Fitting an antibody to the strands of a TIGR03067 domain

How do you cover a patch of greasy side chains while satisfying the backbone groups and charges around it? That is the problem posed by this site on a TIGR03067 domain-containing protein from Planctomycetia. Every structure and outcome here is a computational prediction, and none comes from an assay.

The target is: MADDESADTKDQTVQGTWVLQSAIAEGSTVLTKGAAEITLGKETYLTRMSGNVVDKGTYIENKNQKPWRMDLVSKQLDGKLQAIYKLEKGQLIVCYAIGKDTMRPKAFDAGRPGVVVITYKRK

Our starting antibody Fv is: VH: QVQLVQSGAEVKKPGSSVKVSCKASGGTFNSYLISWVRQAPGQGLEWMGGIFRGSGTPNYAQKFQGRVTITADESTSTAYMELSSLRSEDTAVYYCARAEIFYFIATIDYWGRGTLVTVSS VL: DIQMTQSPSTLSASVGDRVTITCRASEGSINYVAWYQQKPGKAPKLLIYKSSKLQSGVPSRFSGSRSGTEFTLTISSLQPDDFATYYCQQESILSGTFGGGTKVEIK

Modelled complex:
Amino acid sequence: MADDESADTKDQTVQGTWVLQSAIAEGSTVLTKGAAEITLGKETYLTRMSGNVVDKGTYIENKNQKPWRMDLVSKQLDGKLQAIYKLEKGQLIVCYAIGKDTMRPKAFDAGRPGVVVITYKRK
Amino acid sequence: QVQLVQSGAEVKKPGSSVKVSCKASGGTFNSYLISWVRQAPGQGLEWMGGIFRGSGTPNYAQKFQGRVTITADESTSTAYMELSSLRSEDTAVYYCARAEIFYFIATIDYWGRGTLVTVSS
Amino acid sequence: DIQMTQSPSTLSASVGDRVTITCRASEGSINYVAWYQQKPGKAPKLLIYKSSKLQSGVPSRFSGSRSGTEFTLTISSLQPDDFATYYCQQESILSGTFGGGTKVEIK
């Protein structure tokens, strides 16, 4: 982690409602500000677009490795999303692969085919 | 190889309902979005709605809200579209189509052959 | 629902011509559009996805591009097999709206 790993980092939580600022894939913005919201509970999540639920499921964090890992089990997208994430200056940044190669990304690199980097801010 | 097999042509009276089925074979029905698209004679393609993976909530085009019901049965890999209160202008070819999902983006990559529904007095 | 305004509705062209078809989305929240070709009596065929990616088996004379909310399908040198109707579609799980279509006819 490039930031200070103080007790303040341990107090940061992913729980809450977050508004999508961008989703970037293959070097391009795919979704723009306000296109989606994600609500993270203790072990559950729910994603809305234009007020409609488009995905829901469960998630598990693992902060024992850098980048931090998040596994999402998506009910609507059928399967496990092996993500990396970070909390940075009030933003939740999540990165995972969809499609043919679903292996967990090693970096926040939206240039790799099939990878999306999603930036959220708290609602 | 993915194939989408639709139910056969139907002739219906105004005011009735039609339910068209779409069975996916050769692949995973539950891994994709099933979209319903119609085309009246001589007219363009008109998106009606879609549903992804079994228990997902369907989404409907505003024009059809209240008249269309889209469902899926995971056990048979079959999706259904029911259109009620039929009128003569509902005469069209009704397509089901499979869309590959990338994030919340859906790209139709396979089309059924279409089901002709004729609504006549 | 997002509106997709496609133009022109009809286009007369000769073999060898460069053809350009345009769609404009009413909102910019989703930046991916697919393009389809349809011949009479047949289901549509995917040509371009994610606004600019060529589908497998589609000739390289077809290309797609995006600028803001405007999306373009280009046929660099029209061939006899290309006389057909073309549709754009917003690639959205919520609202897969089609443009009104462009019929490309022999001049």

Numbering runs sequentially along each chain. Antibody residues carry VH or VL, and all others belong to the target. At the outset, VH Phe102, Tyr103 and Phe104 lie across the target's strands, while VL residues 28 to 31 hydrogen-bond along its Thr29 to Thr32 stretch. This is our current lead.

We begin with VH Asn30Thr/VL Ser29Ala, and predicted affinity goes down. VH Asn30 grazes target Asp78, and VL Ser29 pairs backbone to backbone with Thr32. Alanine could keep that bond, but the variant has no reliable pose, so the cause stays open.

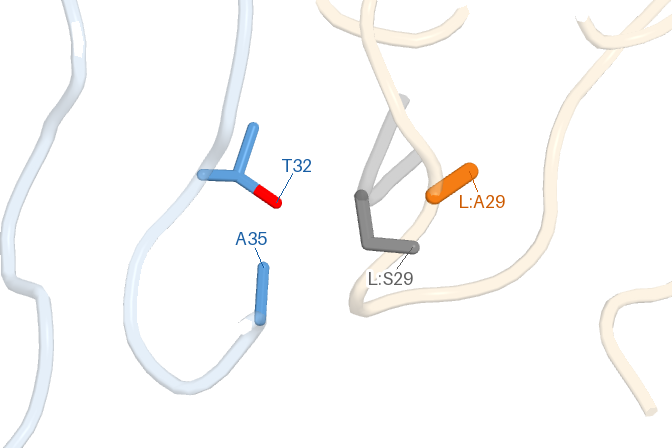
VL Ser29Ala near target Thr32 and Ala35, with the old side chain gray, the new one orange and target residues blue. Throughout, dashed lines are the polar contacts of just the one model drawn; the discussion ignores those that don't recur across predictions.

Next is VL Ile93Leu, a predicted regression from the current lead. The isoleucine rests on target Val54. Leucine only moves the branch point, yet its placement is uncertain; perhaps shape matters here as well as greasiness.

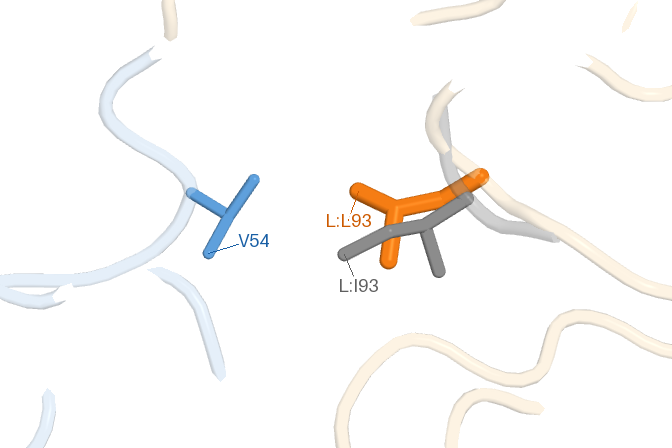
VL Ile93Leu beside target Val54, overlaid on the earlier pose.

All told, VH Tyr103Arg/Phe104Trp/Ile105Val is predicted to bind far more weakly. In the lead, VH Tyr103 meets target Ala23, Leu31, Tyr96 and Ile118; VH Phe104 covers Thr47, Met49, Val54 and Asp55; and VH Ile105 touches Val30. No dependable pose emerges. Charge on a hydrophobic patch is a plausible culprit, though the substitutions cannot be separated.

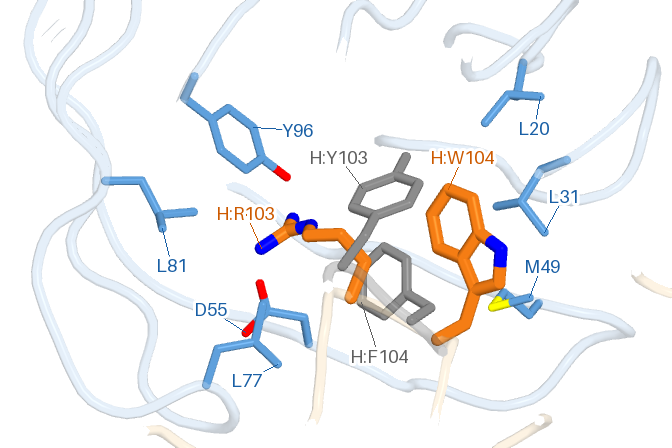
VH Tyr103Arg/Phe104Trp on the earlier pose, among target Leu31, Met49, Asp55 and Tyr96.

Per the model, VH Phe102Trp/Tyr103Ile/VL Leu94Phe probably lowers affinity sharply. VH Phe102 normally sits against target Ala25, Ile98 and Gly114, and VL Leu94 against Met49, Asn52 and Val54. The replacements are all hydrophobic but find no trustworthy arrangement, suggesting a mismatch of shape.

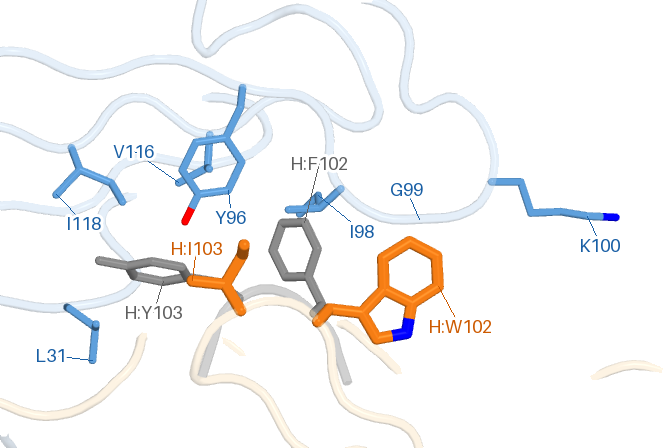
VH Phe102Trp/Tyr103Ile with target Leu31, Tyr96, Ile98 and Ile118.

Compared with the current lead, the design carrying VH Ser55Asp shows a large predicted loss of affinity. The serine only brushes target Lys75 and Gln76. You might expect an acid to welcome that lysine, but no credible pose results. Stripping water from the carboxylate may cost too much.

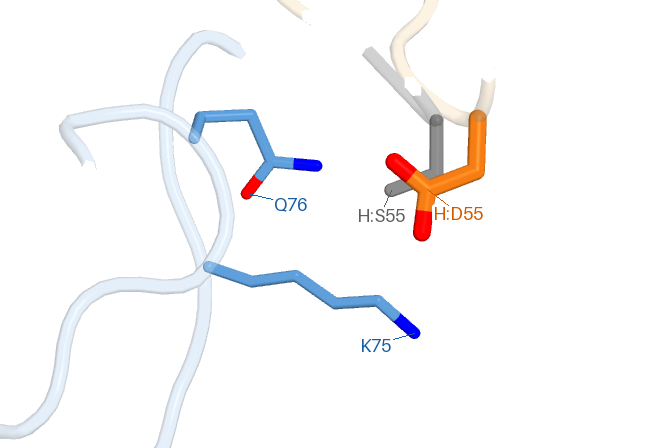
VH Ser55Asp near target Lys75 and Gln76, overlaid on the earlier pose.

Here VL Ile93Pro lowers predicted binding. Proline constrains the backbone and shortens the reach toward target Val54. Either could matter, but the pose is too uncertain to tell.

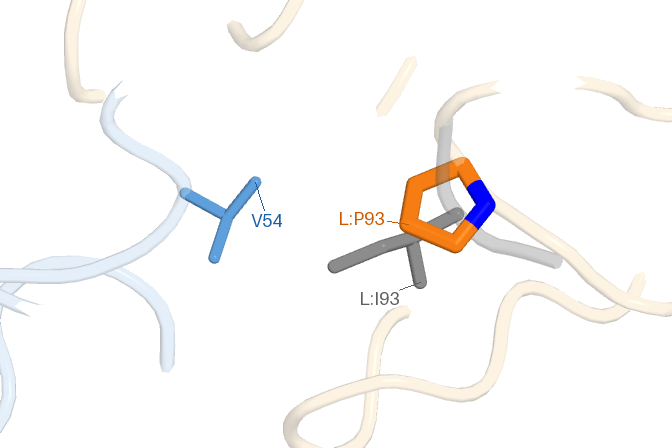
VL Ile93Pro beside target Val54.

With VL Ser29Leu, predicted affinity is essentially flat. Backbone pairing with target Thr32 survives, with further hydrogen bonding there. Elsewhere, VH Phe104 trades Asp55 for Leu31, and VH Arg53 loses its salt bridge to Asp78. These shifts may cancel, and the lead stands.

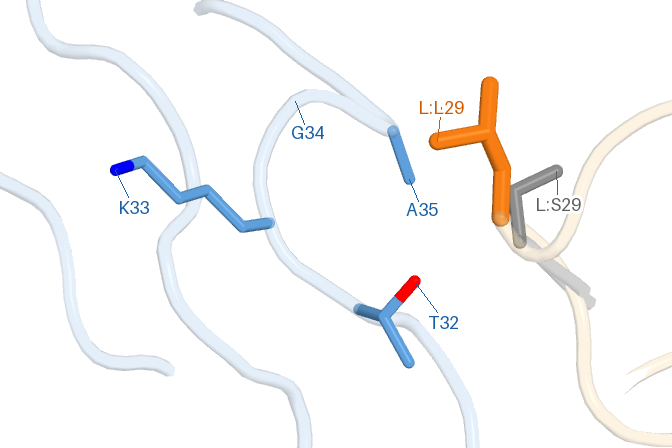
VL Ser29Leu along target Thr32 to Ala35.

For VH Arg53Glu, the prediction is no real change from the current lead. Arginine pairs with target Asp78, whereas glutamate finds no lasting partner, and VH Phe104 again shifts from Asp55 to Leu31. That salt bridge apparently contributes little, perhaps because water competes for both charges.

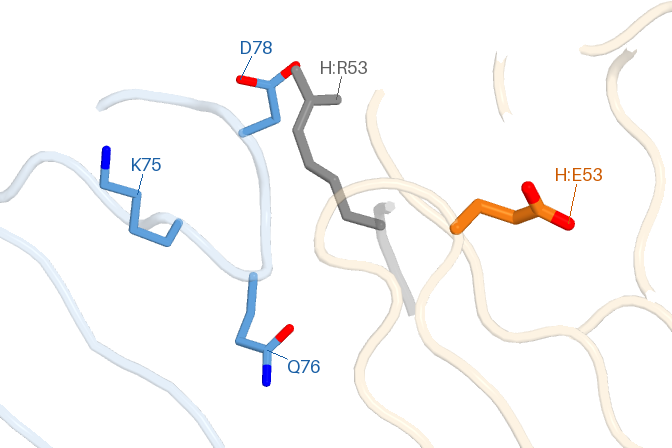
VH Arg53Glu with target Lys75, Gln76 and Asp78.

On balance, the VL Ile30Leu variant is expected to bind more weakly. Isoleucine spans target Leu31 and Met49, while leucine reaches only Leu31. The VH Arg53 salt bridge and the VH Phe104 contact with Asp55 also go. Since those vanish harmlessly in other designs, losing Met49 is the likelier explanation.

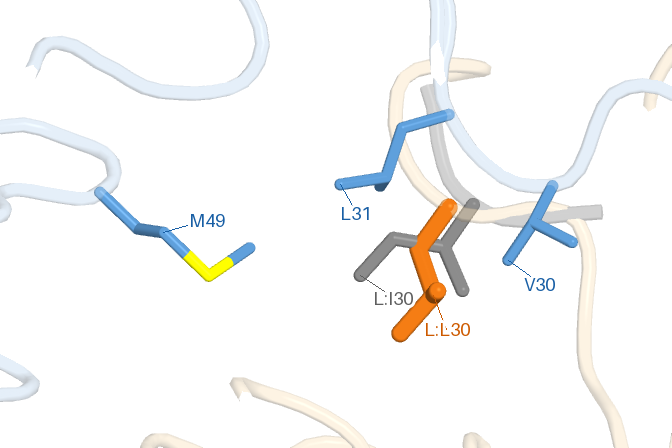
VL Ile30Leu with target Val30, Leu31 and Met49.

The model suggests that VL Ser29Thr/Ile93Phe reduces affinity. The threonine keeps the bond to target Thr32 and touches Ala35, but the phenylalanine leaves Val54 for Gln76. VL Lys50 gains a salt bridge to Glu26, VL Asn31 stops packing against Val30, and VH Glu74 comes near the like-charged Asp78. The bulky ring may be unsettling the fit, although it is not tested alone.

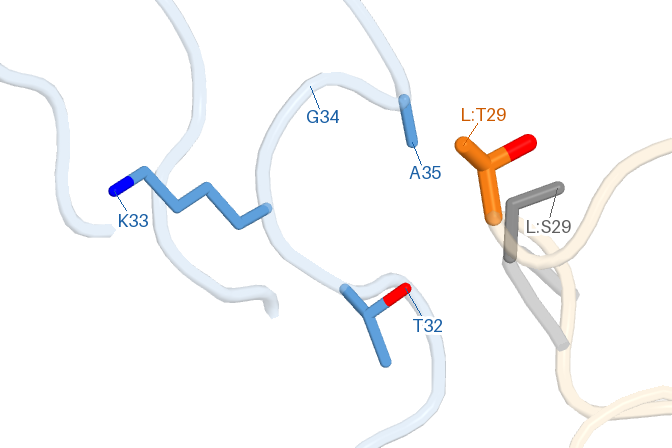
VL Ser29Thr along target Thr32 to Ala35.

Against the current lead, VH Ser55Leu/VL Ser29Glu shows a predicted gain in affinity. Where serine hardly touched, VH Leu55 lies against target Val54, Lys56 and Lys75, plausibly using the lysines' hydrocarbon stems. VL Glu29 keeps its bond to Thr32 and reaches Ala35, while VH Phe104 picks up Gln76. Both substitutions go forward in the new lead.

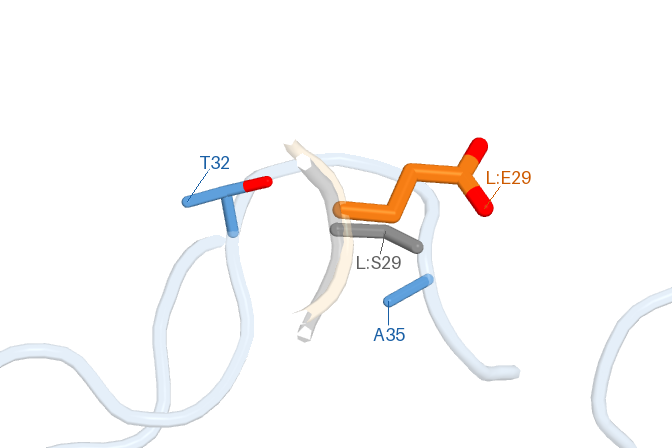
VL Ser29Glu with target Thr32 and Ala35.

Now VH Gly54Trp/Leu55Val lowers computed binding. Unlike glycine, the tryptophan makes substantial contact with target Lys56, Lys75 and Gln76, but the shorter valine gives up leucine's packing and only skims Val53. The ring seemingly fails to replace what leucine supplies, or brings a cost of its own.

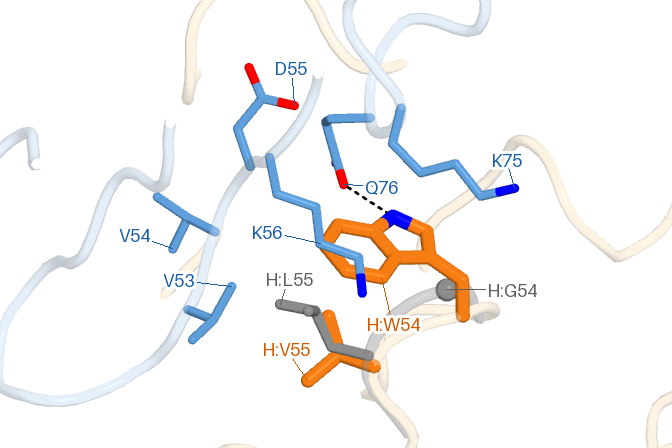
VH Gly54Trp/Leu55Val near target Val53, Lys56, Lys75 and Gln76, with the old binder overlaid on the new pose.

With VH Phe52Leu/VL Asn31Gly, predicted affinity stays about level. Both VH side chains barely reach target Val54. The glycine loses asparagine's hydrogen bonds to Thr29 and Val30, and the neighboring VL contacts with Leu31 and Thr32 loosen too. The contacts do not explain this tolerance, and we keep the lead.

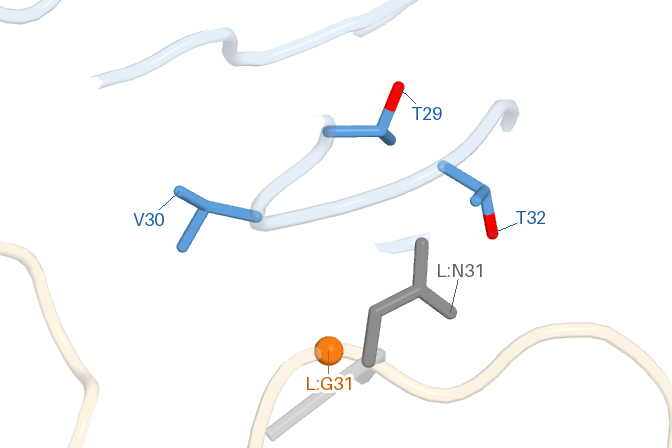
VL Asn31Gly with target Thr29, Val30 and Thr32.

Then comes VL Glu29Leu, a predicted improvement on the current lead, which it replaces. Both residues bond to target Thr32 and touch Ala35, so the contacts alone give no reason; leucine may simply be cheaper to bury. Notice that this design differs from the neutral VL Ser29Leu design only by VH Leu55, which points to a real role for that residue in the model.

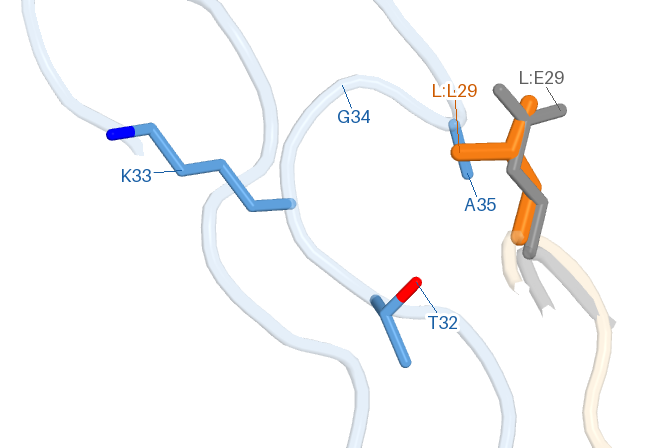
VL Glu29Leu along target Thr32 to Ala35.

Overall, VH Gly54Asn/VL Lys53Asn is predicted to bind much as the lead does. VH Asn54 settles against target Gln76 and hydrogen-bonds to its backbone, while the VL substitution sacrifices a salt bridge to Glu26. A gain may be offsetting a loss, and the lead is unchanged.

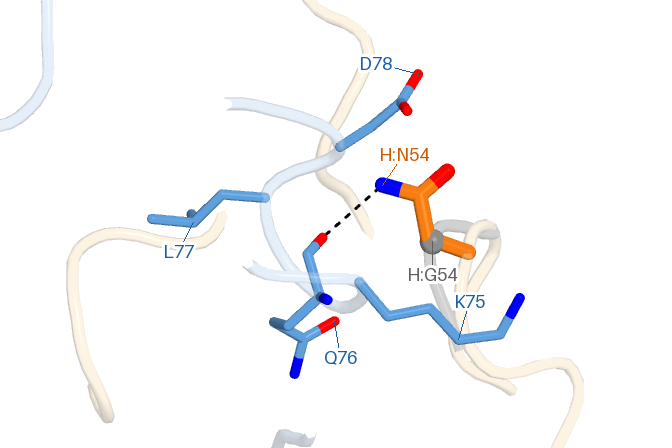
VH Gly54Asn along target Lys75 to Asp78.

According to the model, VH Phe52Ile/Gly54Asn/Pro58Ala probably boosts affinity. VH Asn54 again bonds to target Gln76, this time with VL Lys53 retained. VH Ile52 touches Gln76 more lightly than phenylalanine did, and VH position 58 makes no steady contact either way. VH Ser31 now hydrogen-bonds to Gln76 and meets Leu77, while VH Phe104 lets go of Gln76. The loops may have reseated around this glutamine, but credit belongs to the set, which we keep.

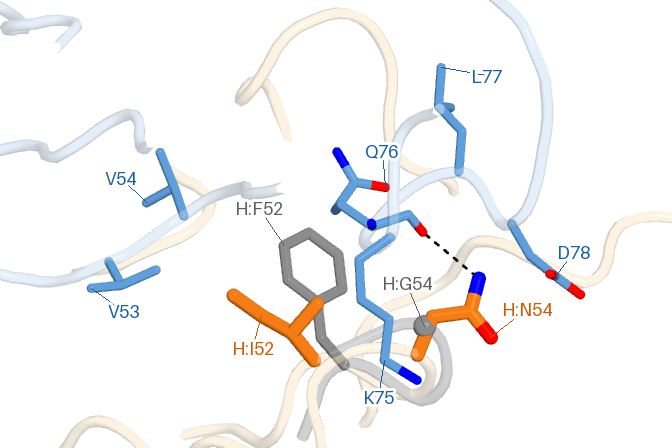
VH Phe52Ile/Gly54Asn with target Val53, Val54, Gln76 and Leu77.

That makes the best design VH Phe52Ile/Gly54Asn/Ser55Leu/Pro58Ala/VL Ser29Leu, with a confidently modelled interface and far stronger predicted binding than the start.

Its sequence is: VH: QVQLVQSGAEVKKPGSSVKVSCKASGGTFNSYLISWVRQAPGQGLEWMGGIIRNLGTANYAQKFQGRVTITADESTSTAYMELSSLRSEDTAVYYCARAEIFYFIATIDYWGRGTLVTVSS VL: DIQMTQSPSTLSASVGDRVTITCRASEGLINYVAWYQQKPGKAPKLLIYKSSKLQSGVPSRFSGSRSGTEFTLTISSLQPDDFATYYCQQESILSGTFGGGTKVEIK

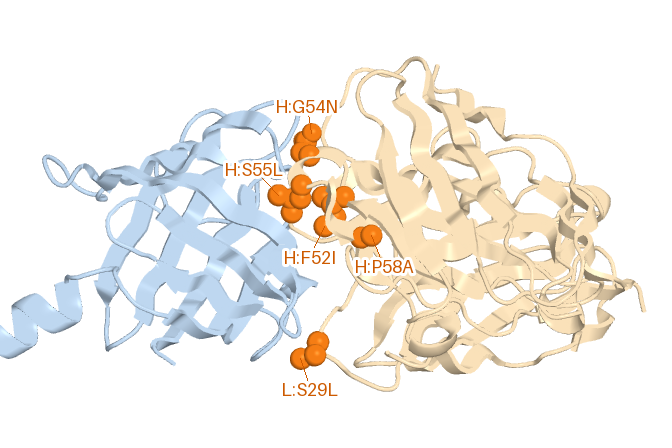
The final complex, with the target pale blue, the binder pale orange and side chains that differ from the start as orange spheres.

So what does this target want? The predictions favor keeping the aromatic core of VH Phe102, Tyr103 and Phe104 over its strands, although those residues were only changed in groups. They favor isoleucine at VL 30 and 93, beside target Leu31 and Val54, and leucine at VH 55, against Val54 and Lys75. With that leucine present, they favor another at VL 29, touching Ala35 while its backbone pairs with Thr32. Around target Gln76 they favor neutral hydrogen-bonding groups, VH Ser31 and Asn54, in the company of VH Ile52 and Ala58. The salt bridge from VH Arg53 appears dispensable. What they disfavor is aspartate at VH 55, wholesale changes to the aromatic core, and the assumption that leucine can stand in for isoleucine.